# Fitting an antibody to a charged face of ribosome-binding factor A

A tryptophan sits among lysines, arginines and acidic residues on a helix of ribosome-binding factor A from the Patescibacteria group. This surface is the target of the antibody Fv studied here. All structures, and all effects on binding, come from computation rather than measurement.

Target sequence: MKGDRLIKLNKELQKAFGAFVERESNKESLITVTRCDISPDLKNVIVFISVFPEDKEDSVIKFLERRKWDAREYIKSRITTRVIPFVDFQIDYGDKNRRHIDSLLKKENL

Starting Fv: VH: EVQLVESGGGLVKPGGSLKLSCTASGFTFSISPMSWVRQTPEKRLEWVAFINDNGRLKYYPDTVKGRFTISRDNAENTLYLQMSSLKSEDTAIYYCARFPPPSEYYWGLGTTLTVSS VL: DIQMTQSPSSLSASLGGRVTITCKASQDVRDKLAWYQHKPGKGPRLLIHYASKLAPGIPSRFSGSGSGRDYSFSISNLEPEDVATYYCLQYYGDESFGAGTKLELK

The predicted pose of the binder on its target:
Amino acid sequence: MKGDRLIKLNKELQKAFGAFVERESNKESLITVTRCDISPDLKNVIVFISVFPEDKEDSVIKFLERRKWDAREYIKSRITTRVIPFVDFQIDYGDKNRRHIDSLLKKENL
Amino acid sequence: EVQLVESGGGLVKPGGSLKLSCTASGFTFSISPMSWVRQTPEKRLEWVAFINDNGRLKYYPDTVKGRFTISRDNAENTLYLQMSSLKSEDTAIYYCARFPPPSEYYWGLGTTLTVSS
Amino acid sequence: DIQMTQSPSSLSASLGGRVTITCKASQDVRDKLAWYQHKPGKGPRLLIHYASKLAPGIPSRFSGSGSGRDYSFSISNLEPEDVATYYCLQYYGDESFGAGTKLELK
């Protein structure tokens, strides 16, 4: 699949997985789907999430891992591709890495 | 059509070890999260282990954490439960179960573990 | 952990009668609640899932209702084969079961 179509599909998947998480959540933590990364062969998608508060990240990953099949079934009706990807949920470490670096710089008064 | 067949139960002394197996058929095992559940002699049902589809994530209640290890072989459609440091309170019928949903949530007949001197 | 309080622990009822069993969850389980029948020497049998949906092949004299934390299960037109222990199961989080209800016929 060409790059423009992958970007469009990732945005569609982000919207679909965002709706799924909102439906299933018990509202004890804020779960946001920040981006998706579908493989070019469409067989696998990584769904990146952020969790607030951060100390709930492990419980949220556990919660979502019990629902991977439900998530895949949910997106079947929301996307038009012939191949339905297998789902993996991961914490979006991009934002966390930036905050860690910022914390180290503050510690050094730089 | 869905079948889950547990095996490997038996009589074990306290402190011993035993490995249970569960062979699955009639569904796509490699994309299904799986669990072990036990029934005590008092007829209570207790969840004892969960494993996700690719085997990377495993969860246990505190009662067995550190003593039990769930694993899977997706090529052989087989689920395992390695039990060590067994106690008399681990005596139970052990069932493997396909993790819900959808509508095809199945259990086998179970395999019996007895922990006795 | 989500705790399930099931009541009553046992009951006795007449053929053709009706019984109701309840389960209360320690938190909202979003209708991720199932009812199982268990007889000695057999594996548990799924009767109801998603709080109110009959499993395939289960007669409509079995029913479930409820939402949030409070769930009910009923059997109408009781038959001799209904003698069993019944369990609720929440599967919203780590699976946990009610303590069970033993049903006997008078």
């Amino acid at each position: 699949m060409k790059g423009d179509r992958l970007i469009k599909l990732n945005k569609e998947l982000q919207k679909a997985f965002g709706a799924f998480v909102e439906r299933e959540s018990n509202k004890e933590s804020l779960i946001t789907v920040t981006r998706c990364d579908i493989s070019p062969d469409l067989k696998n998608v990584i769904v990146f999430i952020s969790v607030f508060p951060e100390d709930k990240e492990d419980s949220v990953i556990k919660f979502l891992e019990r629902r991977k099949w439900d998530a895949r079934e949910y997106i079947k009706s929301r996307i038009t591709t012939r191949v339905i990807p297998f789902v993996d949920f991961q914490i979006d470490y991009g934002d966390k890495n930036r905050r860690h670096i910022d914390s180290l710089l503050k510690k050094e008064n730089l | 059509e869905v079948q889950l067949v547990e095996s490997g139960g038996g009589l074990v002394k306290p402190g011993g070890s035993l490995k249970l197996s569960c062979t699955a058929s009639g569904f796509t095992f490699s994309i299904s999260p799986m669990s072990w559940v036990r029934q005590t002699p008092e007829k209570r049902l207790e969840w004892v282990a969960f494993i996700n589809d690719n085997g990377r994530l495993k969860y246990y209640p505190d009662t067995v954490k550190g003593r039990f290890t769930i694993s899977r072989d997706n090529a052989e459609n087989t689920l395992y439960l390695q039990m060590s440091s067994l106690k008399s309170e681990d005596t139970a019928i052990y069932y493997c179960a396909r993790f819900p949903p959808p509508s095809e949530y199945y259990w086998g007949l179970g395999t019996t573990l007895t922990v006795s001197s | 952990d989500i705790q399930m309080t099931q009541s009553p622990s046992s009951l006795s009822a007449s053929l053709g009668g009706r019984v109701t069993i309840t389960c209360k969850a320690s938190q909202d389980v979003r209708d991720k609640l199932a009812w199982y029948q268990h007889k000695p020497g057999k594996g548990p049998r799924l009767l109801i899932h998603y709080a109110s949906k009959l499993a395939p092949g289960i007669p409509s004299r079995f029913s479930g209702s409820g939402s949030g934390r409070d769930y009910s299960f009923s059997i109408s037109n009781l038959e001799p084969e209904d003698v069993a222990t019944y369990y609720c199961l929440q599967y919203y989080g780590d699976e946990s079961f009610g303590a069970g209800t033993k049903l006997e016929l008078k």

Antibody residues carry H: for the heavy chain or L: for the light chain and are numbered sequentially along each. Target residues have no prefix.

At the outset, the tryptophan, Trp69, rests against H:Pro102. CDR-H2 meets Lys62, Glu65, Arg66 and Lys68, while the light chain offers acidic partners to Lys62 and Arg66 and hydrogen-bonds to the backbone from Arg23 to Asn26. Each new design is made from, and compared with, the working design, meaning the best so far.

## The rim of the site and the Glu65 patch

The first design has tyrosine in place of H:Ile31 and leucine in place of L:Asp94, and is predicted to diminish binding. The isoleucine lies against Phe86, and the aspartate forms salt bridges with Lys62 and Arg66. No reliable pose emerges for the mutant. Leucine cannot pair with those charges and tyrosine needs more room than isoleucine, so either could be responsible.

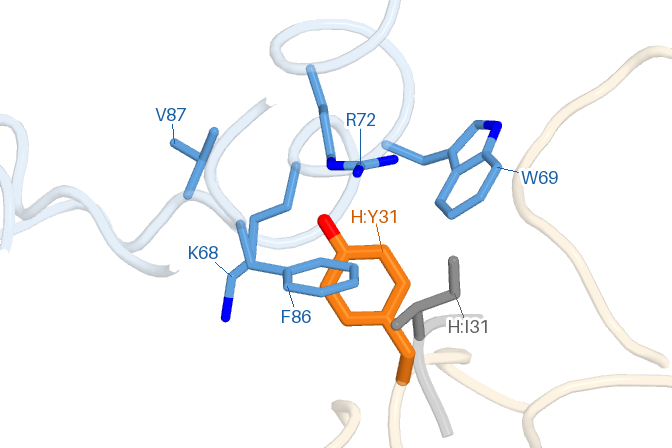
Tyrosine in place of H:Ile31 near Trp69 and Phe86, with the old side chain gray, the new one orange and target residues blue. Only one of the repeated predictions is pictured each time, with dashes for its possible hydrogen bonds; some don't hold up in repeat predictions, and the text doesn't count them.

Lysine in place of H:Leu57, with threonine in place of L:Tyr91, is expected to enhance affinity. Leucine touches only Glu65, whereas lysine also reaches Ile61, and H:Phe50 and H:Tyr59 settle against Glu65. Either residue at L:91 just grazes Arg67. A long, positively tipped side chain plausibly suits a hydrophobic spot beside an acid, though this design cannot separate the mutations. Both enter the working design.

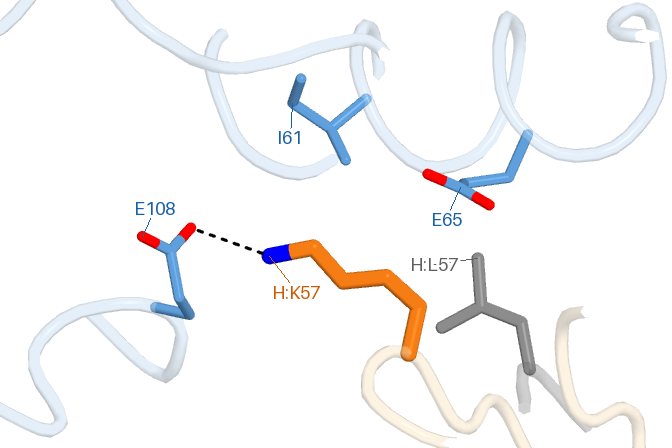
Lysine in place of H:Leu57, with Ile61, Glu65 and Glu108.

## The heavy-chain loops along the helix

With tyrosine in place of H:Pro100, the next design is predicted to boost binding. Proline has no lasting contact with the target, but tyrosine lies against Arg66 and hydrogen-bonds to it. An aromatic ring bearing a hydroxyl is a natural partner for arginine's flat, charged end, which may explain the gain. The tyrosine is kept.

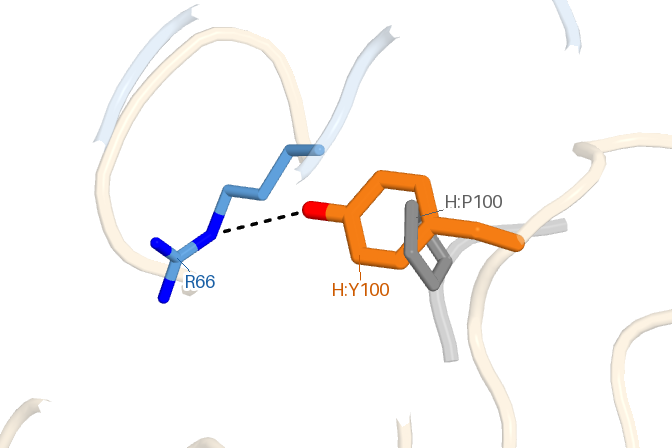
Tyrosine in place of H:Pro100, beside Arg66.

Leucine in place of H:Phe99 and lysine in place of H:Pro101 are together expected to reduce affinity. H:Phe99 has by now lost its initial contact with Arg66, and leucine finds no steady partner either. Position H:101 touches Trp69 before and after, while L:Asp94 stops nestling against Lys62. These small shifts do not show which mutation is costly.

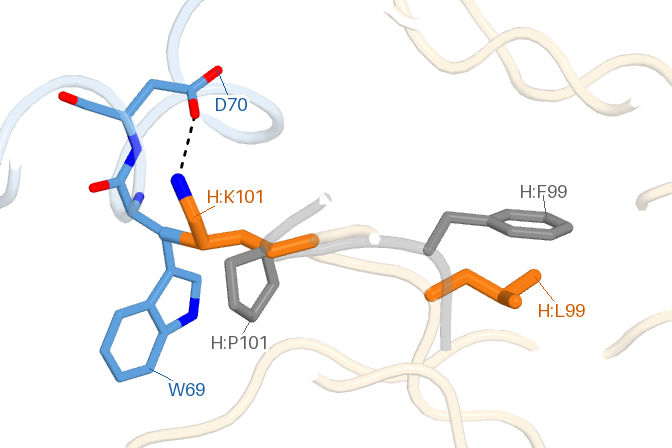
Lysine in place of H:Pro101 and leucine in place of H:Phe99, with Trp69 and Asp70.

In CDR-H2, asparagine in place of H:Arg56 plus leucine in place of H:Lys57 is predicted to diminish binding. Neither residue at H:56 engages the target. The restored leucine keeps Glu65 but loses Ile61, and close packing lapses between H:Phe50 and Glu65 and between L:Asp94 and Lys62. Shorter reach or less positive charge near Glu65 could account for the result.

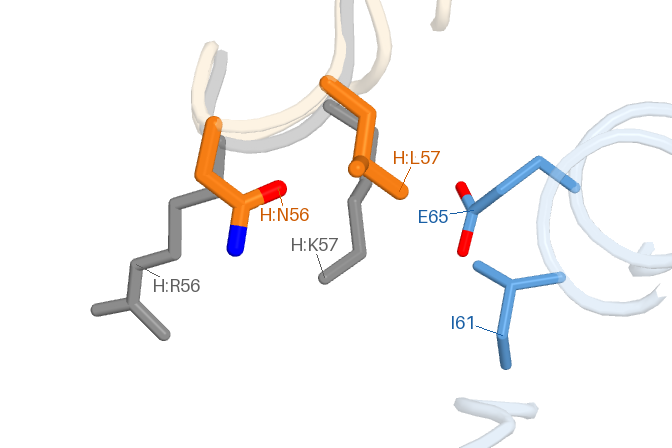
Leucine in place of H:Lys57 and asparagine in place of H:Arg56, with Ile61 and Glu65.

On its own, lysine in place of H:Pro101 is expected to enhance affinity. It still leans on Trp69, but other residues shift: H:Tyr100 moves its packing from Arg66 to Trp69, and H:Lys57 gains a salt bridge to Glu65 and a hydrogen bond to the Phe89 backbone. Removing a rigid proline may let the loops settle more closely. The mutation is carried forward, and the earlier setback now points to leucine at H:99.

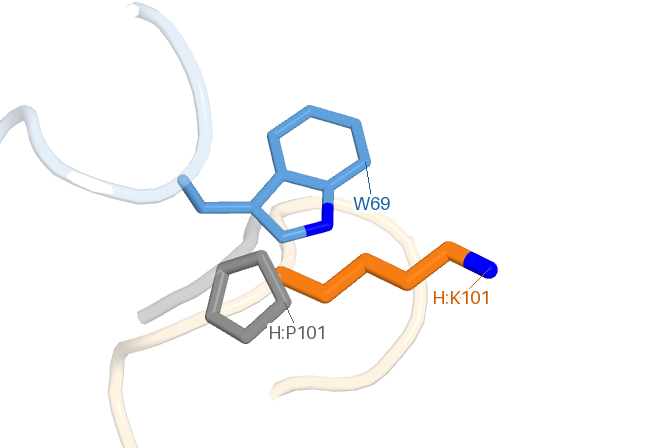
Lysine in place of H:Pro101, beside Trp69.

Alanine in place of H:Phe99 is predicted to diminish binding. Neither side chain holds a steady contact with the target, yet H:Lys57 loses its new bonds to Glu65 and Phe89. Taken with the leucine result, this suggests that the ring supports the arrangement of the binding loops. A residue can matter without touching the target.

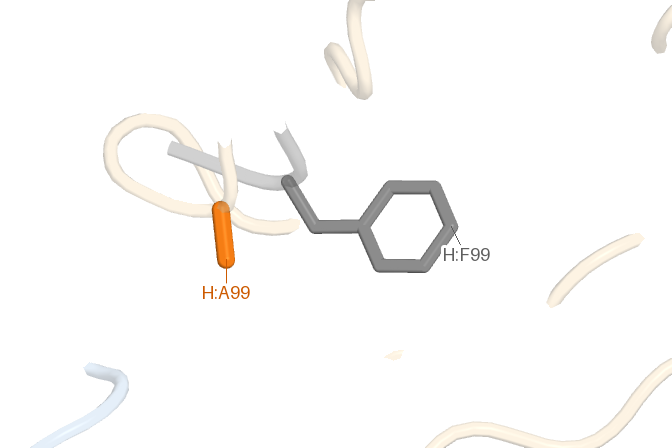
Alanine in place of H:Phe99, with no target residue near enough to draw.

## The polar contacts around Glu24 and Glu65

A design with arginine in place of H:Tyr105 and tyrosine in place of L:Lys32 is expected to reduce affinity sharply. Position H:105 has no steady partner in either form. At L:32, salt bridges to Glu24 and Asp70 give way to a hydrogen bond with Glu24 and packing against Phe63 and Arg67, while the L:Tyr92 ring leaves Arg67. The new contacts may be poor compensation for the lost charge, although the arginine could also disturb CDR-H3.

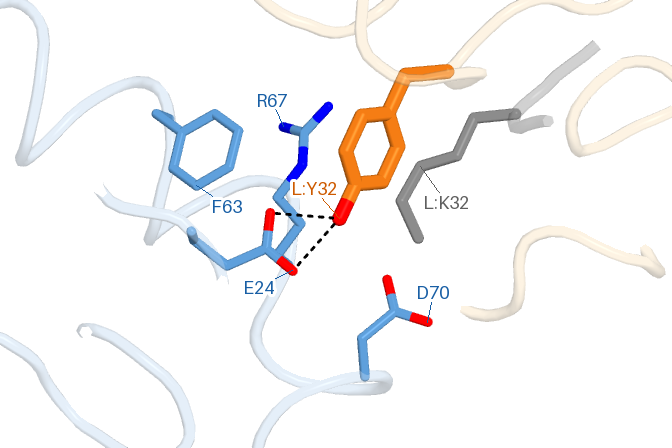
Tyrosine in place of L:Lys32, among Glu24, Phe63, Arg67 and Asp70.

Serine in place of H:Asp53, combined with glycine in place of L:Thr91, leaves predicted binding about the same. The aspartate pairs with Lys68 but also sits near the like charge of Glu65, so serine removes an attraction and a repulsion that may cancel. Glycine, like threonine, only skims Arg67. H:Phe99 regains Arg66 as other contacts fade, including that of H:Pro102 with Trp69. Neither mutation is kept.

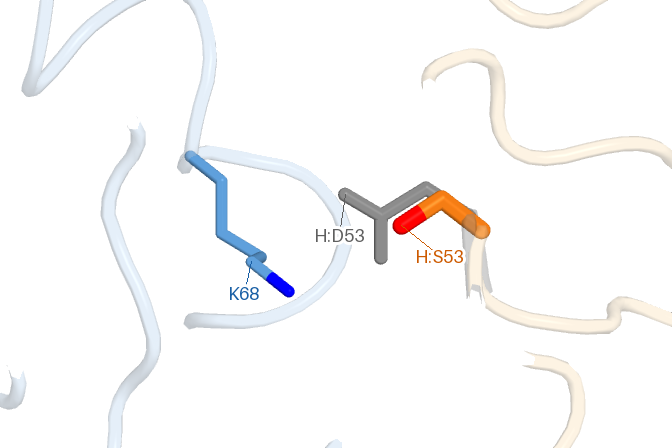
Serine in place of H:Asp53, near Lys68.

Glutamate in place of H:Asn52 and serine in place of L:Asp94 are predicted to diminish binding greatly. The asparagine hydrogen-bonds to Glu65, and the aspartate pairs with Lys62 and Arg66. The mutant cannot be placed with confidence, so any explanation rests on chemistry: glutamate would set one acid against another, and serine would withdraw a charge from a basic patch.

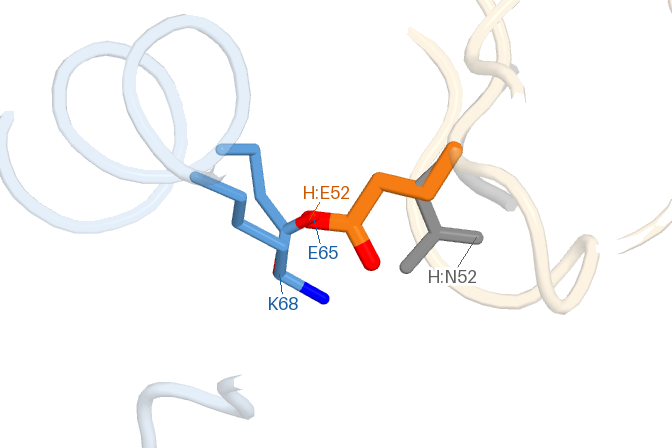
Glutamate in place of H:Asn52, overlaid on the earlier pose with Glu65 and Lys68.

With phenylalanine in place of L:Tyr92, expected affinity is essentially unchanged. Without the hydroxyl, the hydrogen bonds to the Glu24 and Asn26 backbone disappear, as does packing against Asn26. The ring still meets Phe63 and Arg67, and the residue's backbone still bonds to Arg67. The hydroxyl therefore seems dispensable, perhaps because water can satisfy the same groups. The working design retains tyrosine.

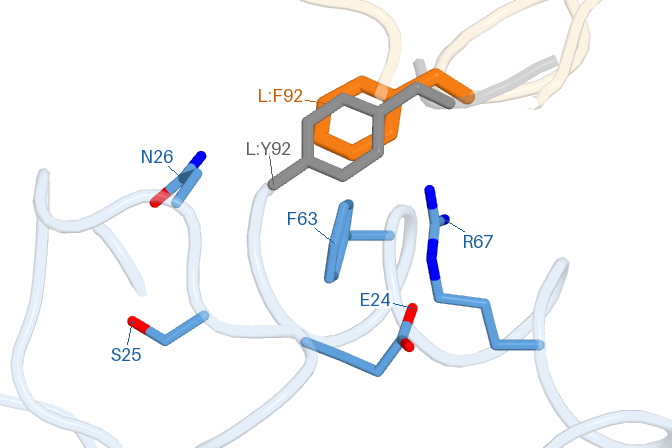
Phenylalanine in place of L:Tyr92, with Glu24, Asn26, Phe63 and Arg67.

Leucine in place of H:Lys57, this time alone, is predicted to diminish binding. Leucine still touches Glu65 but gives up the salt bridge to it, the contact with Ile61 and the bond to the Phe89 backbone. This isolates the value of the lysine, which probably lies in combining a long carbon chain with a charged hydrogen-bond donor.

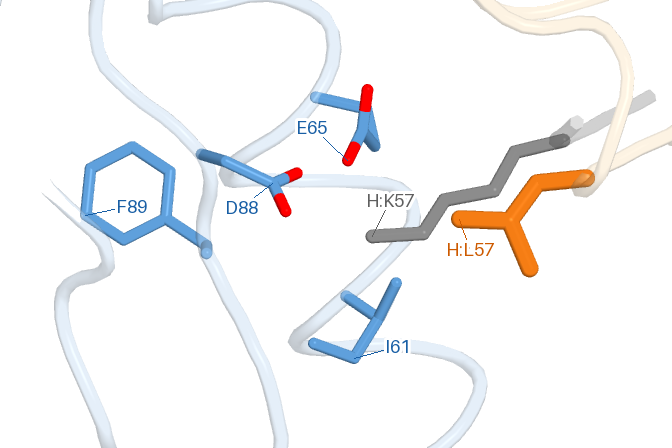
Leucine in place of H:Lys57, with Ile61, Glu65, Asp88 and Phe89.

Arginine in place of L:Lys32 is expected to leave affinity much as it is. The salt bridges to Glu24 and Asp70 survive, though the larger group comes near the positive Arg67. Either basic residue appears to serve here, and lysine stays.

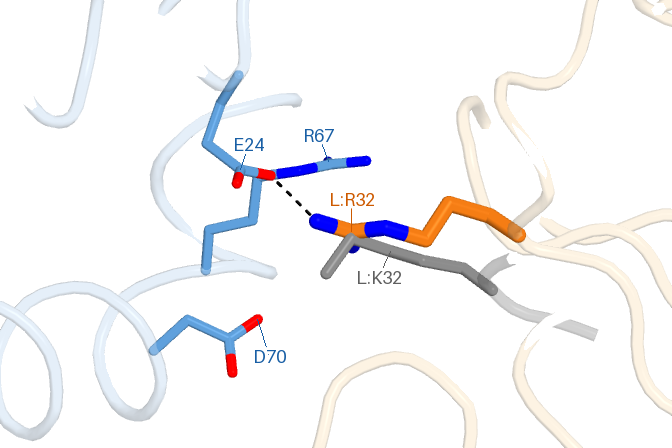
Arginine in place of L:Lys32, with Glu24, Arg67 and Asp70.

## The helix from Asp58 to Glu73

Putting lysine in place of H:Tyr59 and tyrosine in place of L:Glu95 is predicted to diminish binding severely. In the working design, H:Tyr59 rests on Lys62 and L:Glu95 pairs with Arg66. The mutant yields no trustworthy pose, but both mutations make the antibody more positive opposite an already basic stretch.

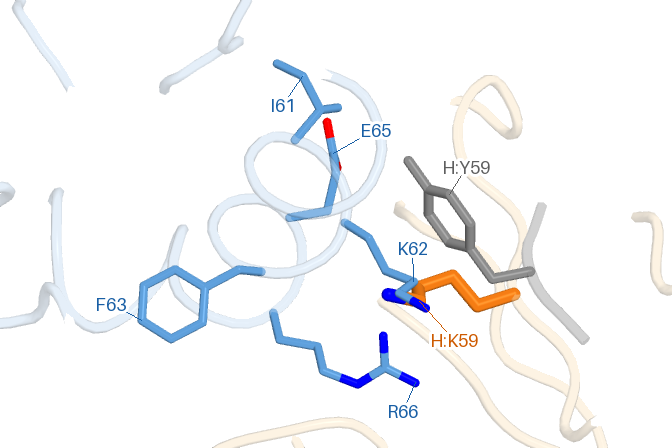
Lysine in place of H:Tyr59, overlaid on the earlier pose with Ile61, Lys62, Glu65 and Arg66.

By itself, lysine in place of H:Tyr59 is also expected to reduce affinity greatly. Again there is no dependable pose. Exchanging a ring that lies against Lys62 for a like charge is the probable cause. This mutation suffices for a large predicted loss, so the effect of tyrosine at L:95 remains unknown.

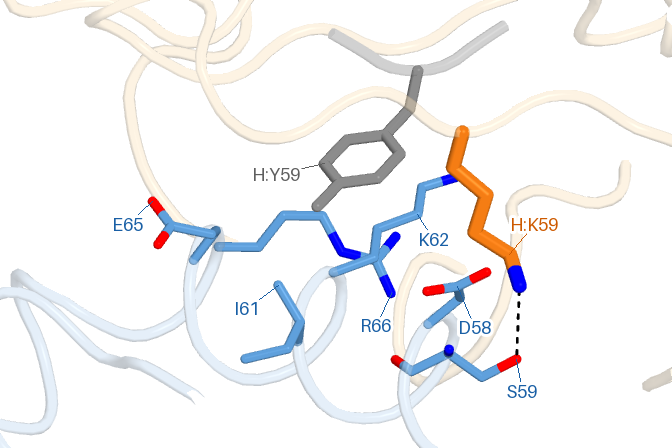
Lysine in place of H:Tyr59, with Asp58, Ile61, Lys62 and Arg66.

Phenylalanine in place of H:Tyr59, together with tyrosine in place of H:Pro102, is predicted to boost binding. The ring at H:59 extends its contact from Lys62 to Asp58 and Ile61, and H:Trp47 and H:Phe50 close in on Lys62. Where proline touches only Trp69, H:Tyr102 also covers Asp70 and Glu73 and hydrogen-bonds to the latter. H:Ile31 moves from Phe86 to Trp69, while H:Tyr100 leaves Trp69 and H:Lys57 leaves Ile61. Broader aromatic coverage of the helix is a likely reason for the gain, though neither mutation can be credited alone. Both join the working design.

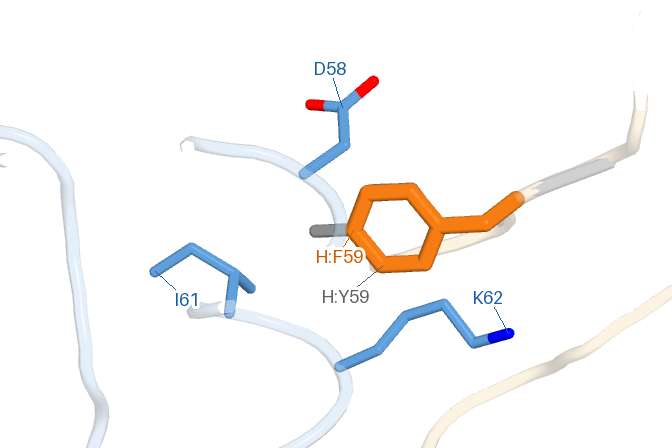
Phenylalanine in place of H:Tyr59 near Asp58, Ile61 and Lys62, with the old antibody overlaid on the new pose.

## CDR-L1 and the base of CDR-H3

Glutamine in place of H:Tyr105 and glutamate in place of L:Lys32 are expected to reduce affinity steeply. H:Tyr105 now lies against Arg66, a contact glutamine does not keep, and H:Phe50 and H:Phe99 also part from that arginine. At L:32, the salt bridge to Glu24 becomes a meeting of like charges. New salt bridges, from L:Glu32 to Arg67 and from H:Lys101 to Glu24 and Asp70, apparently cannot make up the difference.

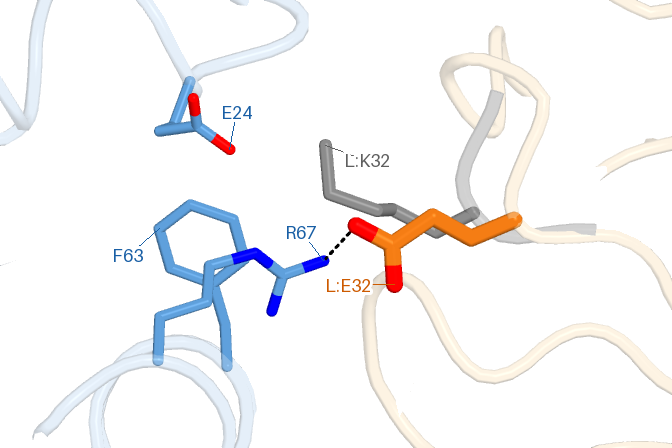
Glutamate in place of L:Lys32, with Glu24, Phe63 and Arg67.

A design with methionine in place of H:Tyr105 and tyrosine in place of L:Arg30 is predicted to diminish binding. Methionine also fails to hold Arg66. L:Arg30 lies along Ser25 and Asn26 and hydrogen-bonds to the backbone of Arg23 and Ser25, whereas tyrosine merely rests on Lys27. H:Tyr102 also loses its packing against Trp69 and Asp70 and its bond to Glu73. Either mutation could contribute.

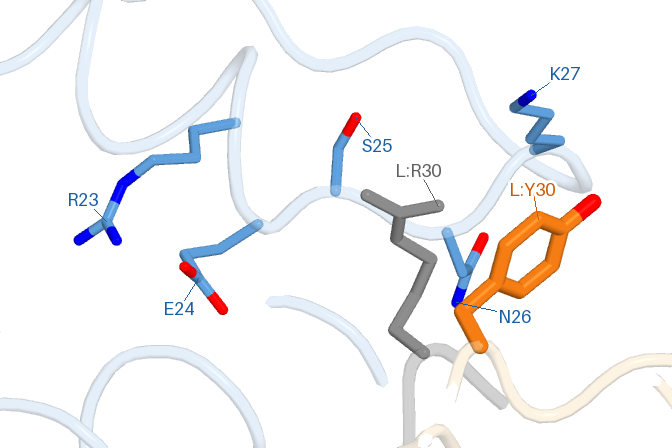
Tyrosine in place of L:Arg30, beside the stretch from Arg23 to Lys27.

## The whole interface

The best design has lysine in place of H:Leu57, phenylalanine in place of H:Tyr59, tyrosine in place of H:Pro100, lysine in place of H:Pro101, tyrosine in place of H:Pro102 and threonine in place of L:Tyr91. Together these are expected to enhance affinity greatly over the start, and the interface is modelled with confidence.

Final Fv: VH: EVQLVESGGGLVKPGGSLKLSCTASGFTFSISPMSWVRQTPEKRLEWVAFINDNGRKKFYPDTVKGRFTISRDNAENTLYLQMSSLKSEDTAIYYCARFYKYSEYYWGLGTTLTVSS VL: DIQMTQSPSSLSASLGGRVTITCKASQDVRDKLAWYQHKPGKGPRLLIHYASKLAPGIPSRFSGSGSGRDYSFSISNLEPEDVATYYCLQTYGDESFGAGTKLELK

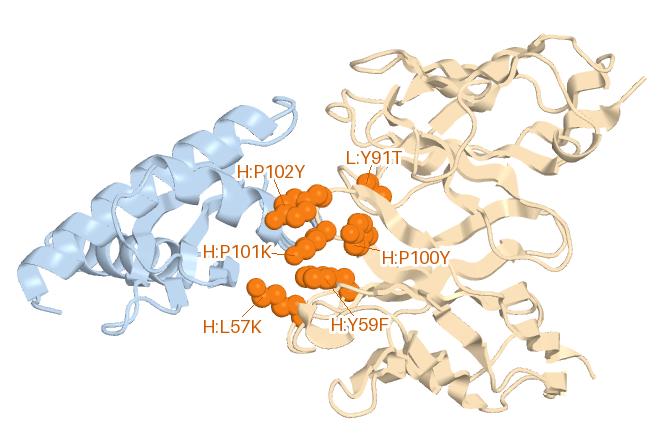
The final complex, with the target pale blue, the antibody pale orange and the side chains that differ from the start as orange spheres.

Along the helix, the predictions favor aromatic side chains: H:Phe59 against Ile61 and Lys62, H:Phe50, H:Phe99 and H:Tyr105 around Arg66, and H:Tyr102 across Trp69, Asp70 and Glu73. They also prefer tyrosine at H:100 and lysine at H:101 to the original prolines, although H:Tyr100 ends without a steady target contact.

Around those rings, they favor charges matched to each patch. Lysine at H:57 reaches Glu65, Asp88 and the Phe89 backbone, and lysine or arginine at L:32 faces Glu24. The acids L:Asp94 and L:Glu95 serve the basic patch of Lys62 and Arg66, while H:Asn52 hydrogen-bonds to Glu65 and L:Arg30 to the backbone around Ser25, though the evidence for these residues comes only from paired mutations. Tyrosine and phenylalanine do about equally well at L:92.

The predictions disfavor lysine at H:59, leucine at H:57 and smaller side chains at H:99. With less certainty about the individual causes, they also argue against an acid at H:52, losing the ring at H:105, and removing the charge at L:32 or L:94.